A minibinder against a phage head closure protein

The target was a phage head closure protein from Priestia, or possibly one domain of it. Its binding site joined a loop at the start of the chain to neighbouring strands, mixing hydrophobic and charged side chains. All structures and binding effects described here were computed rather than measured.

Target sequence: MLYRDIAYLITTEIQKISGVQKLVSTGKQMVFVNKKDIGTQEFYLASQSGIKLELMLNMHTLDYNSQEYLEFNSKTYKIIRTYDKGEQIELKCQAYGGKF

Starting binder, 75 residues: SEFAKRQIESVKEEILKEVEEKGIKKEEEFEELYEKWQKKVKKIVEKEPEEEGAKEIISAIYDFFKELREAAKNQ

The two are predicted to dock like this:
Amino acid sequence: MLYRDIAYLITTEIQKISGVQKLVSTGKQMVFVNKKDIGTQEFYLASQSGIKLELMLNMHTLDYNSQEYLEFNSKTYKIIRTYDKGEQIELKCQAYGGKF
Amino acid sequence: SEFAKRQIESVKEEILKEVEEKGIKKEEEFEELYEKWQKKVKKIVEKEPEEEGAKEIISAIYDFFKELREAAKNQ
């Protein structure tokens, strides 16, 4: 499978900083990806659940290690669902407005 | 970037040389070649400090592989 693009999978953990639990980035891993178009039906189904589905990526399954966040085109996303297709895994992503 | 342009030219030259030396023509042979080069290209891309330069390298190599596969089908 040929890949045309990159993303950065973000490893995170929760740390207690000044008495407050915060989500902190502990690492990034570059992976090759292809962006997929979001189908109209899939977009509306996610919206009905209060989820704005904004990005879908395919990547090589073996490069995925259950990360919950990624950066694509300088924007941060939360990986809300994955679909393992064997050699490839599909990442379904919502925009993430928080900070690490 | 100049780094990205030099790497693209170097990688294309090496890929083409390997295709010609091994007589690569079948789809499964191109898939094996791409998988090998994907690992090498990843290491090259990781040296590029700018995301746009990294994307430039990946996009160019993607397009080059598509061209090689298409050319092989027409032989």
């Amino acid at each position: 499978m040929l890949y045309r693009d990159i993303a950065y999978l973000i490893t995170t953990e929760i740390q207690k900083i000044s008495g407050v639990q915060k989500l902190v980035s502990t690492g990034k891993q570059m992976v090759f990806v292809n962006k997929k178009d979001i189908g109209t039906q899939e977009f509306y189904l996610a919206s009905q659940s209060g989820i704005k589905l904004e990005l879908m990526l395919n990547m090589h399954t073996l490069d995925y290690n259950s990360q919950e966040y990624l950066e694509f085109n300088s924007k941060t996303y939360k990986i809300i669902r994955t679909y393992d297709k064997g050699e490839q895994i599909e990442l379904k992503c919502q925009a993430y407005g928080g900070k690490f | 970037s100049e780094f990205a342009k030099r790497q693209i030219e170097s990688v294309k030259e090496e890929i083409l040389k390997e295709v010609e030396e091994k007589g690569i023509k079948k789809e499964e042979e191109f898939e094996e070649l791409y998988e090998k080069w994907q690992k090498k290209v990843k290491k090259i891309v990781e040296k590029e400090p700018e995301e746009e330069g990294a994307k430039e390298i990946i996009s160019a190599i993607y397009d080059f592989f598509k061209e090689l596969r298409e050319a092989a089908k027409n032989q």

The target's loop presented M1, L2 and Y3, followed by the charged pair R4 and D5 and a hydrophobic surface formed by I6, Y8, M30 and F32. The binder met this site with its second and third helices. Each variant was made from the working design, meaning the best binder so far, and compared with it.

After mutation of K to Y at position 55, the binder was predicted to hold the target more loosely than the starting design did. On the third helix, K55 had formed a salt bridge with target D5, lain against I6 and hydrogen-bonded to N73. Tyrosine cannot form that salt bridge, a possible cause of the loss, although the variant could not be placed reliably on the target.

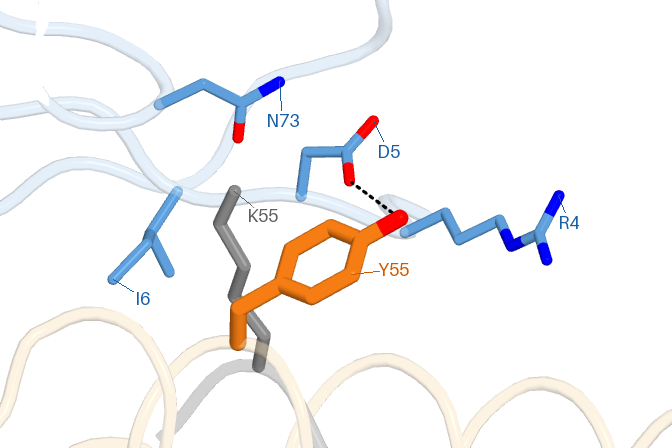
K to Y at position 55 beside target R4, D5, I6 and N73, with the old side chain gray, the new one orange and target residues blue. Only one of the repeated predictions is pictured each time, with dashes for its possible hydrogen bonds; the text counts only contacts that most of the models share.

As long as it carried A to Q at position 54, Y to R at position 62 and F to L at position 65, the binder was expected to underperform the working design. Y62 had rested against target L2, Y3 and R4, whereas A54 only grazed I6 and F65 only grazed L2. No dependable complex emerged. An arginine near target R4 might be repelled, but the three mutations were not separated.

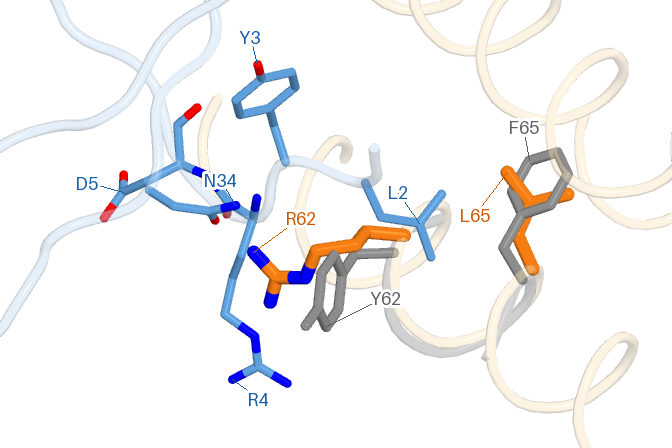
Y to R at position 62 and F to L at position 65, overlaid on the earlier pose beside target L2, Y3, R4, D5 and N34.

The variant with only Y to E at position 62 was classed as reducing predicted affinity. Its binding geometry was uncertain, but glutamate lacks the broad ring that had covered target L2, Y3 and R4. A charge complementary to R4 was apparently no substitute for that surface.

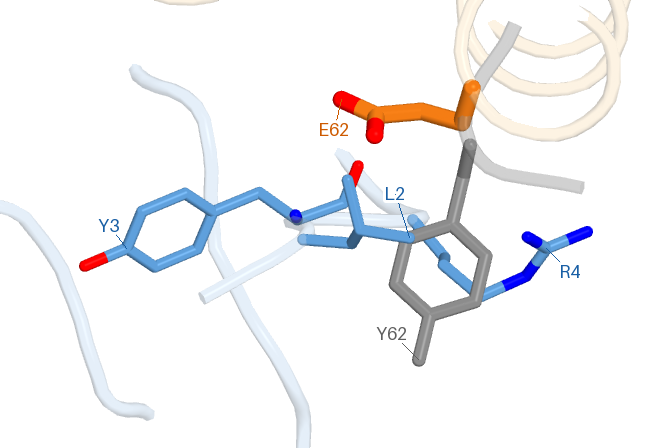
Y to E at position 62 beside target L2, Y3 and R4.

Here Q to K at position 38, K to Q at position 55 and I to L at position 58 together lowered predicted binding. Q38, on the second helix, had touched target F32, while I58 had sat among R4, D5, I6 and F32. Reshaping this central packing while giving up the K55 salt bridge may have been costly, but without a trustworthy model the cause stayed open.

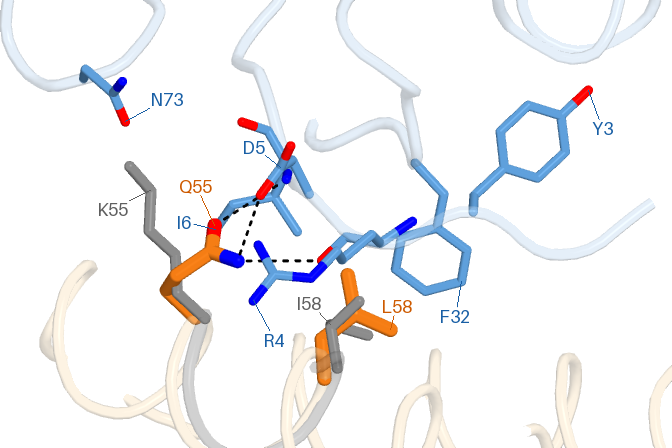
I to L at position 58 and K to Q at position 55 beside target Y3, R4, D5, I6, F32 and N73.

With K to S at position 42 on the binder, computed binding went down against the working design. K42, on the second helix, had lain across target M30 and F32, showing how the hydrocarbon stem of lysine can serve as a hydrophobic contact. Serine was probably too short to do likewise, though its placement was unresolved.

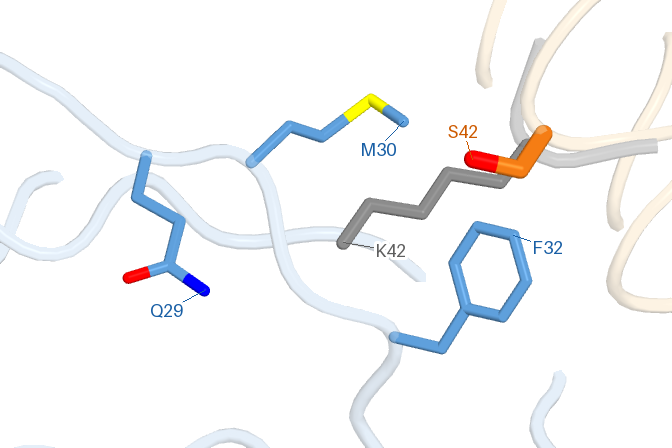
K to S at position 42 beside target Q29, M30 and F32.

The binder with V to I at position 41, Y to D at position 62 and F to A at position 65 was predicted to underperform the working design. V41 and F65 had made only glancing contact with target F32 and L2, respectively. The variant found no convincing fit. Losing the Y62 ring was a plausible cause, and shrinking F65 may also have disturbed the binder's own packing.

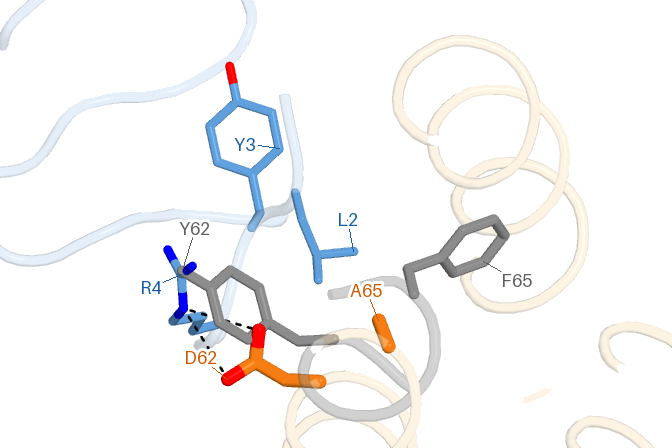
Y to D at position 62 and F to A at position 65 beside target L2, Y3 and R4.

After mutation of E to A at position 51, A to Y at position 54 and Y to L at position 62, the modelled grip was looser than the working design's. E51, in a binder loop, had leaned on target Y8 near the like-charged E71. Any relief from removing that charge was apparently outweighed, perhaps by crowding at position 54 or poorer coverage at position 62. The structure was too uncertain to decide.

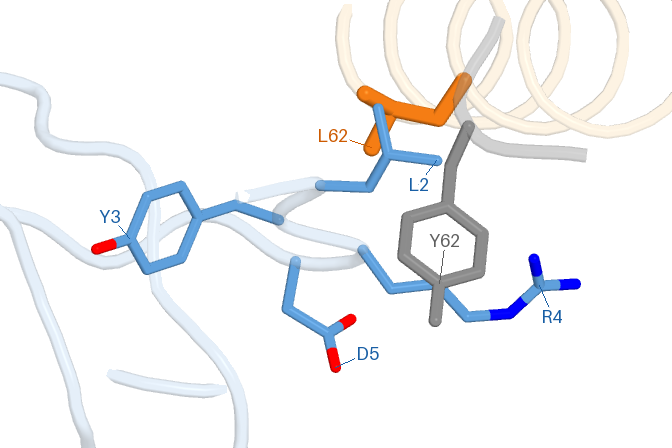
Y to L at position 62 beside target L2, Y3, R4 and D5.

With K to M at position 55 included, the binder was expected to fall short of the working design. Methionine resembles the stem of lysine and could in principle touch target I6, but it cannot pair with D5 or donate a hydrogen bond to N73. Although no reliable arrangement was found, this result and the earlier tyrosine suggested that the position needed a suitably placed polar tip.

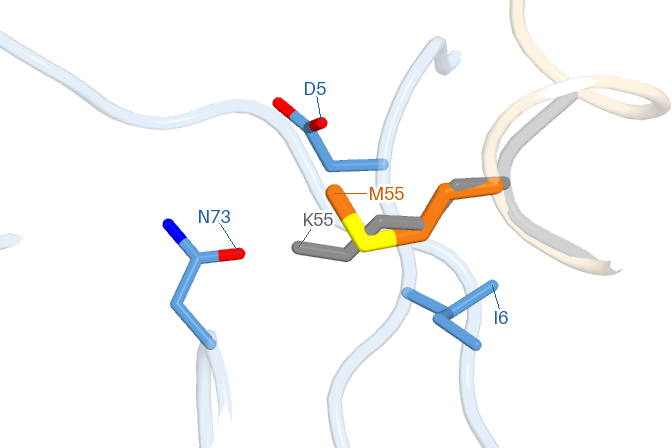
K to M at position 55 beside target D5, I6 and N73.

The variant combining Y to R at position 34, K to R at position 42 and E to K at position 51 was predicted to be affinity-reducing. Y34, on the second helix, had packed against target M1 and L2 and hydrogen-bonded to the backbone of Y3. The other mutations altered residues touching target M30, F32 and Y8. The new contacts could not be established, so no single mutation could be blamed, and the starting binder remained the working design.

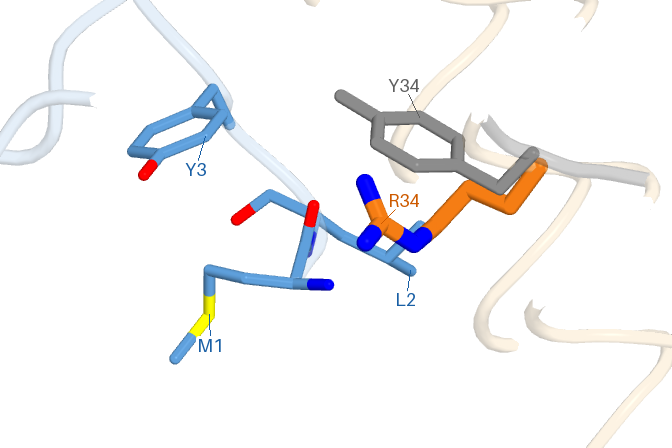
Y to R at position 34, overlaid on the earlier pose beside target M1, L2 and Y3.

Here R to M at position 69 raised predicted binding. On the third helix, R69 had scarcely reached target L2, whereas methionine settled against it. Binder K66 also came to rest on L2, while binder E31 lost its hydrogen bond to the backbone of target M1. A flexible, nonpolar side chain probably suited the leucine better than a charged one. This variant became the working design.

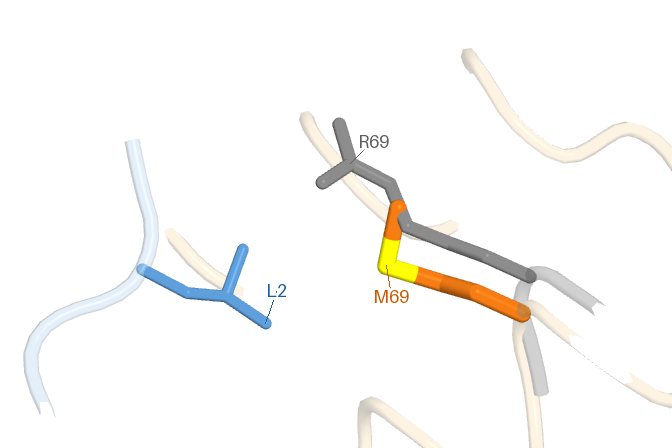
R to M at position 69 beside target L2.

With Y to D at position 62 on the binder, computed binding fell far below that of the new working design. The short, charged aspartate could hardly reproduce the packing of tyrosine on target L2, Y3 and R4, and no credible complex was obtained. The added contact from M69 had evidently not made the ring dispensable.

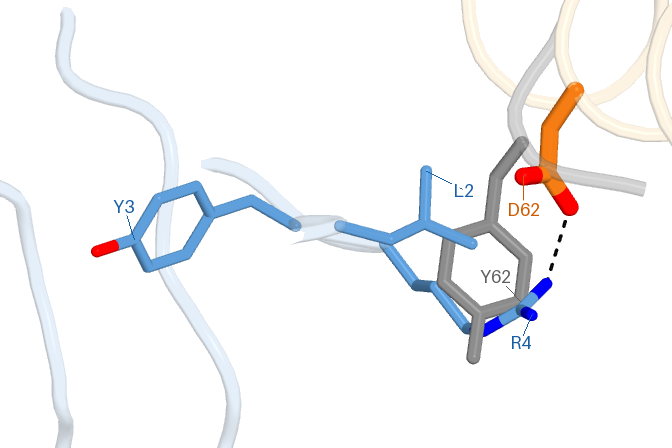
Y to D at position 62 beside target L2, Y3 and R4.

The binder with Q to V at position 38, Y to F at position 62 and K to Q at position 66 was predicted to underperform the working design by a wide margin. Phenylalanine kept the ring but lacked the hydroxyl, while the other mutations shortened side chains that had touched target F32 and L2. With three changes and no settled geometry, the loss did not prove that the hydroxyl mattered.

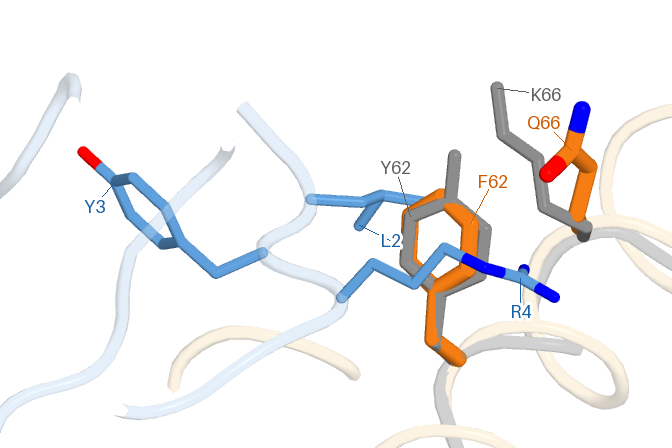
Y to F at position 62 and K to Q at position 66 beside target L2, Y3 and R4.

After mutation of I to V at position 58, the binder was predicted to hold the target far more tightly than the working design did. Valine touched target R4, D5, I6 and F32 just as isoleucine had, so the contacts alone did not explain the gain. Being one carbon smaller but still branched, it may have let the helix seat more comfortably. V58 was carried forward alongside M69.

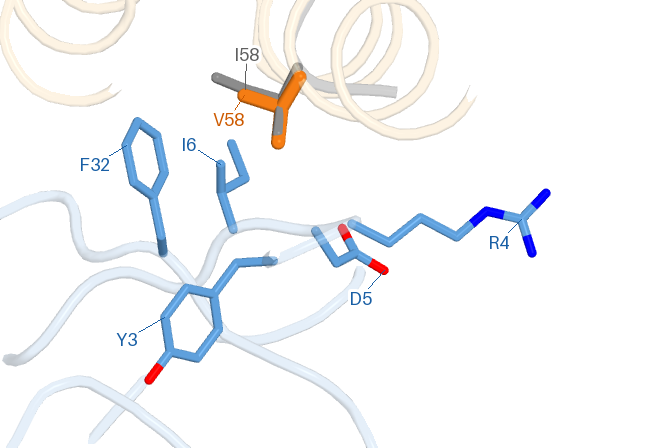
I to V at position 58 beside target Y3, R4, D5, I6 and F32.

As long as it included Q to L at position 38, E to P at position 51 and V to G at position 58, the binder was expected to trail far behind the working design. L38 touched target Y3 and F32 but lacked the hydrogen bond that Q38 by then made to H60. P51 stayed on target Y8, shedding both the repulsion from E71 and a hydrogen bond to S74. G58 merely brushed target Y3 and F32.

Elsewhere, binder E35 and S59 gained hydrogen bonds to target H60 and the R4 backbone, respectively, while binder K66 left L2. Lost central packing and the poor helix-forming tendency of glycine offered a likely explanation, though that mutation was not tested alone.

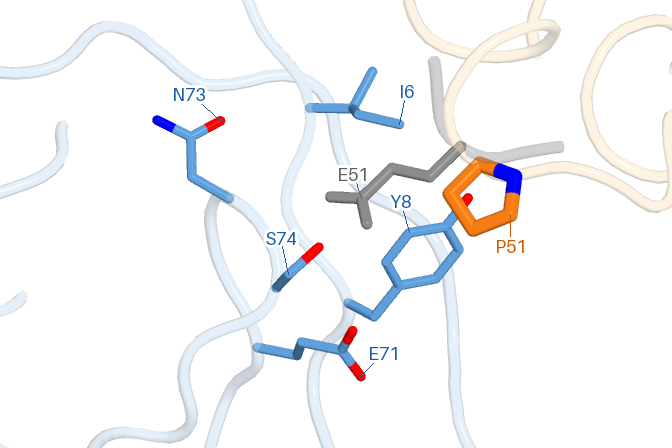
E to P at position 51 beside target I6, Y8, E71, N73 and S74.

The variant with Q to W at position 38, A to L at position 54 and V to I at position 58 was classed as strongly reducing predicted affinity. All three mutations added bulk where the binder faced target F32, I6 or Y8, and no well-defined complex resulted. Restoring isoleucine undid an earlier large gain, so the tryptophan and leucine were not necessarily responsible.

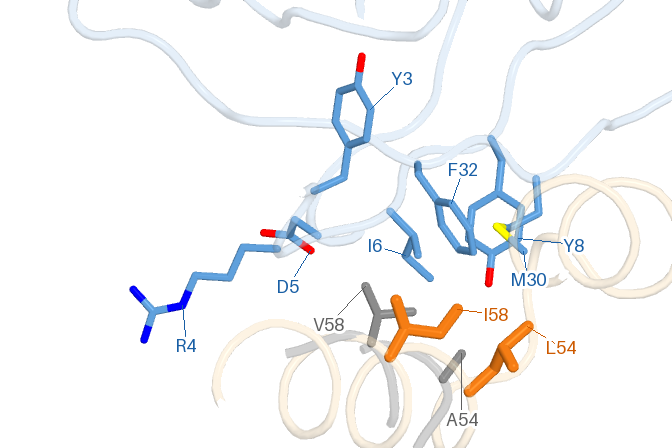
V to I at position 58 and A to L at position 54, overlaid on the earlier pose beside target Y3, R4, D5, I6, Y8, M30 and F32.

Here Y to H at position 34, Q to L at position 38 and K to Q at position 55 raised predicted binding. H34 lay against target L2 and Y3, giving up the tyrosine's M1 contact and backbone hydrogen bond. L38 kept contact with target F32 but lost the bond to H60. Q55 traded the salt bridge and N73 bond for hydrogen bonds to target D5 and the backbone of R4 and I6, while resting on D5 and I6. An amide both donates and accepts hydrogen bonds, which probably suited this exposed strand backbone.

Binder E31 and K42 gained hydrogen bonds to the backbone of target M1 and M30, respectively. Binder E35 switched from the M1 backbone to target H60, and binder E51 left Y8 and E71. L38 and Q55 had each appeared in a losing combination, so credit belonged to the set, which was kept.

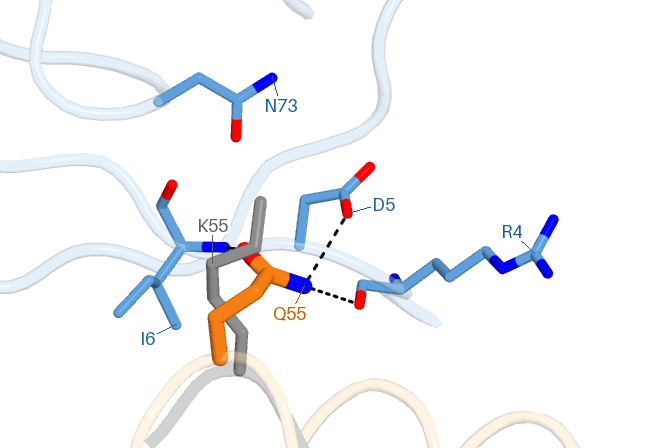
K to Q at position 55 beside target R4, D5, I6 and N73.

This variant, carrying H34, L38, Q55, V58 and M69, was the best overall. Its interface was modelled with confidence, and its predicted binding was far better than that of the starting design.

Final sequence: SEFAKRQIESVKEEILKEVEEKGIKKEEEFEELHEKWLKKVKKIVEKEPEEEGAQEIVSAIYDFFKELMEAAKNQ

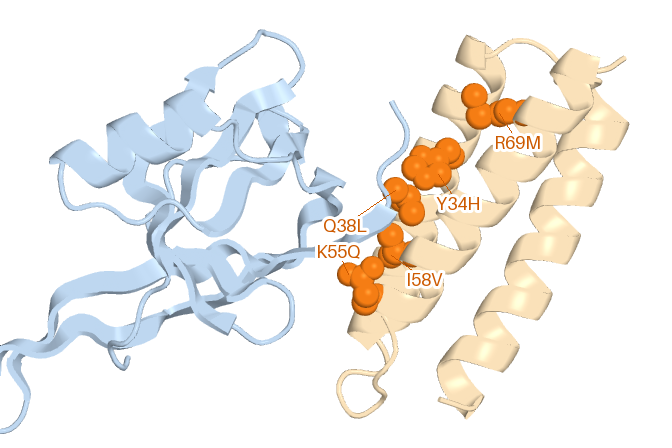
The whole final complex, with the target pale blue, the binder pale orange and side chains that differ from the start shown as orange spheres.

Against this target, the predictions favored a small branched hydrophobic residue, valine, at binder position 58 and methionine at position 69 against target L2, each supported by a single mutation. They also favored keeping tyrosine at position 62 over target L2, Y3 and R4, and the long lysine at position 42 across M30 and F32. Histidine at 34, leucine at 38 and a backbone-bonding glutamine at 55 were favored as a group. Binder V45 on target M30 and the salt bridge from binder D63 to target R4 persisted but were never varied.

The predictions disfavored acidic residues at position 62, serine at 42, and methionine or tyrosine at 55. At position 58, isoleucine was worse than valine, and leucine and glycine appeared only in losing combinations. Overall, they favored closely sized nonpolar packing, bordered by polar groups able to reach the target's backbone.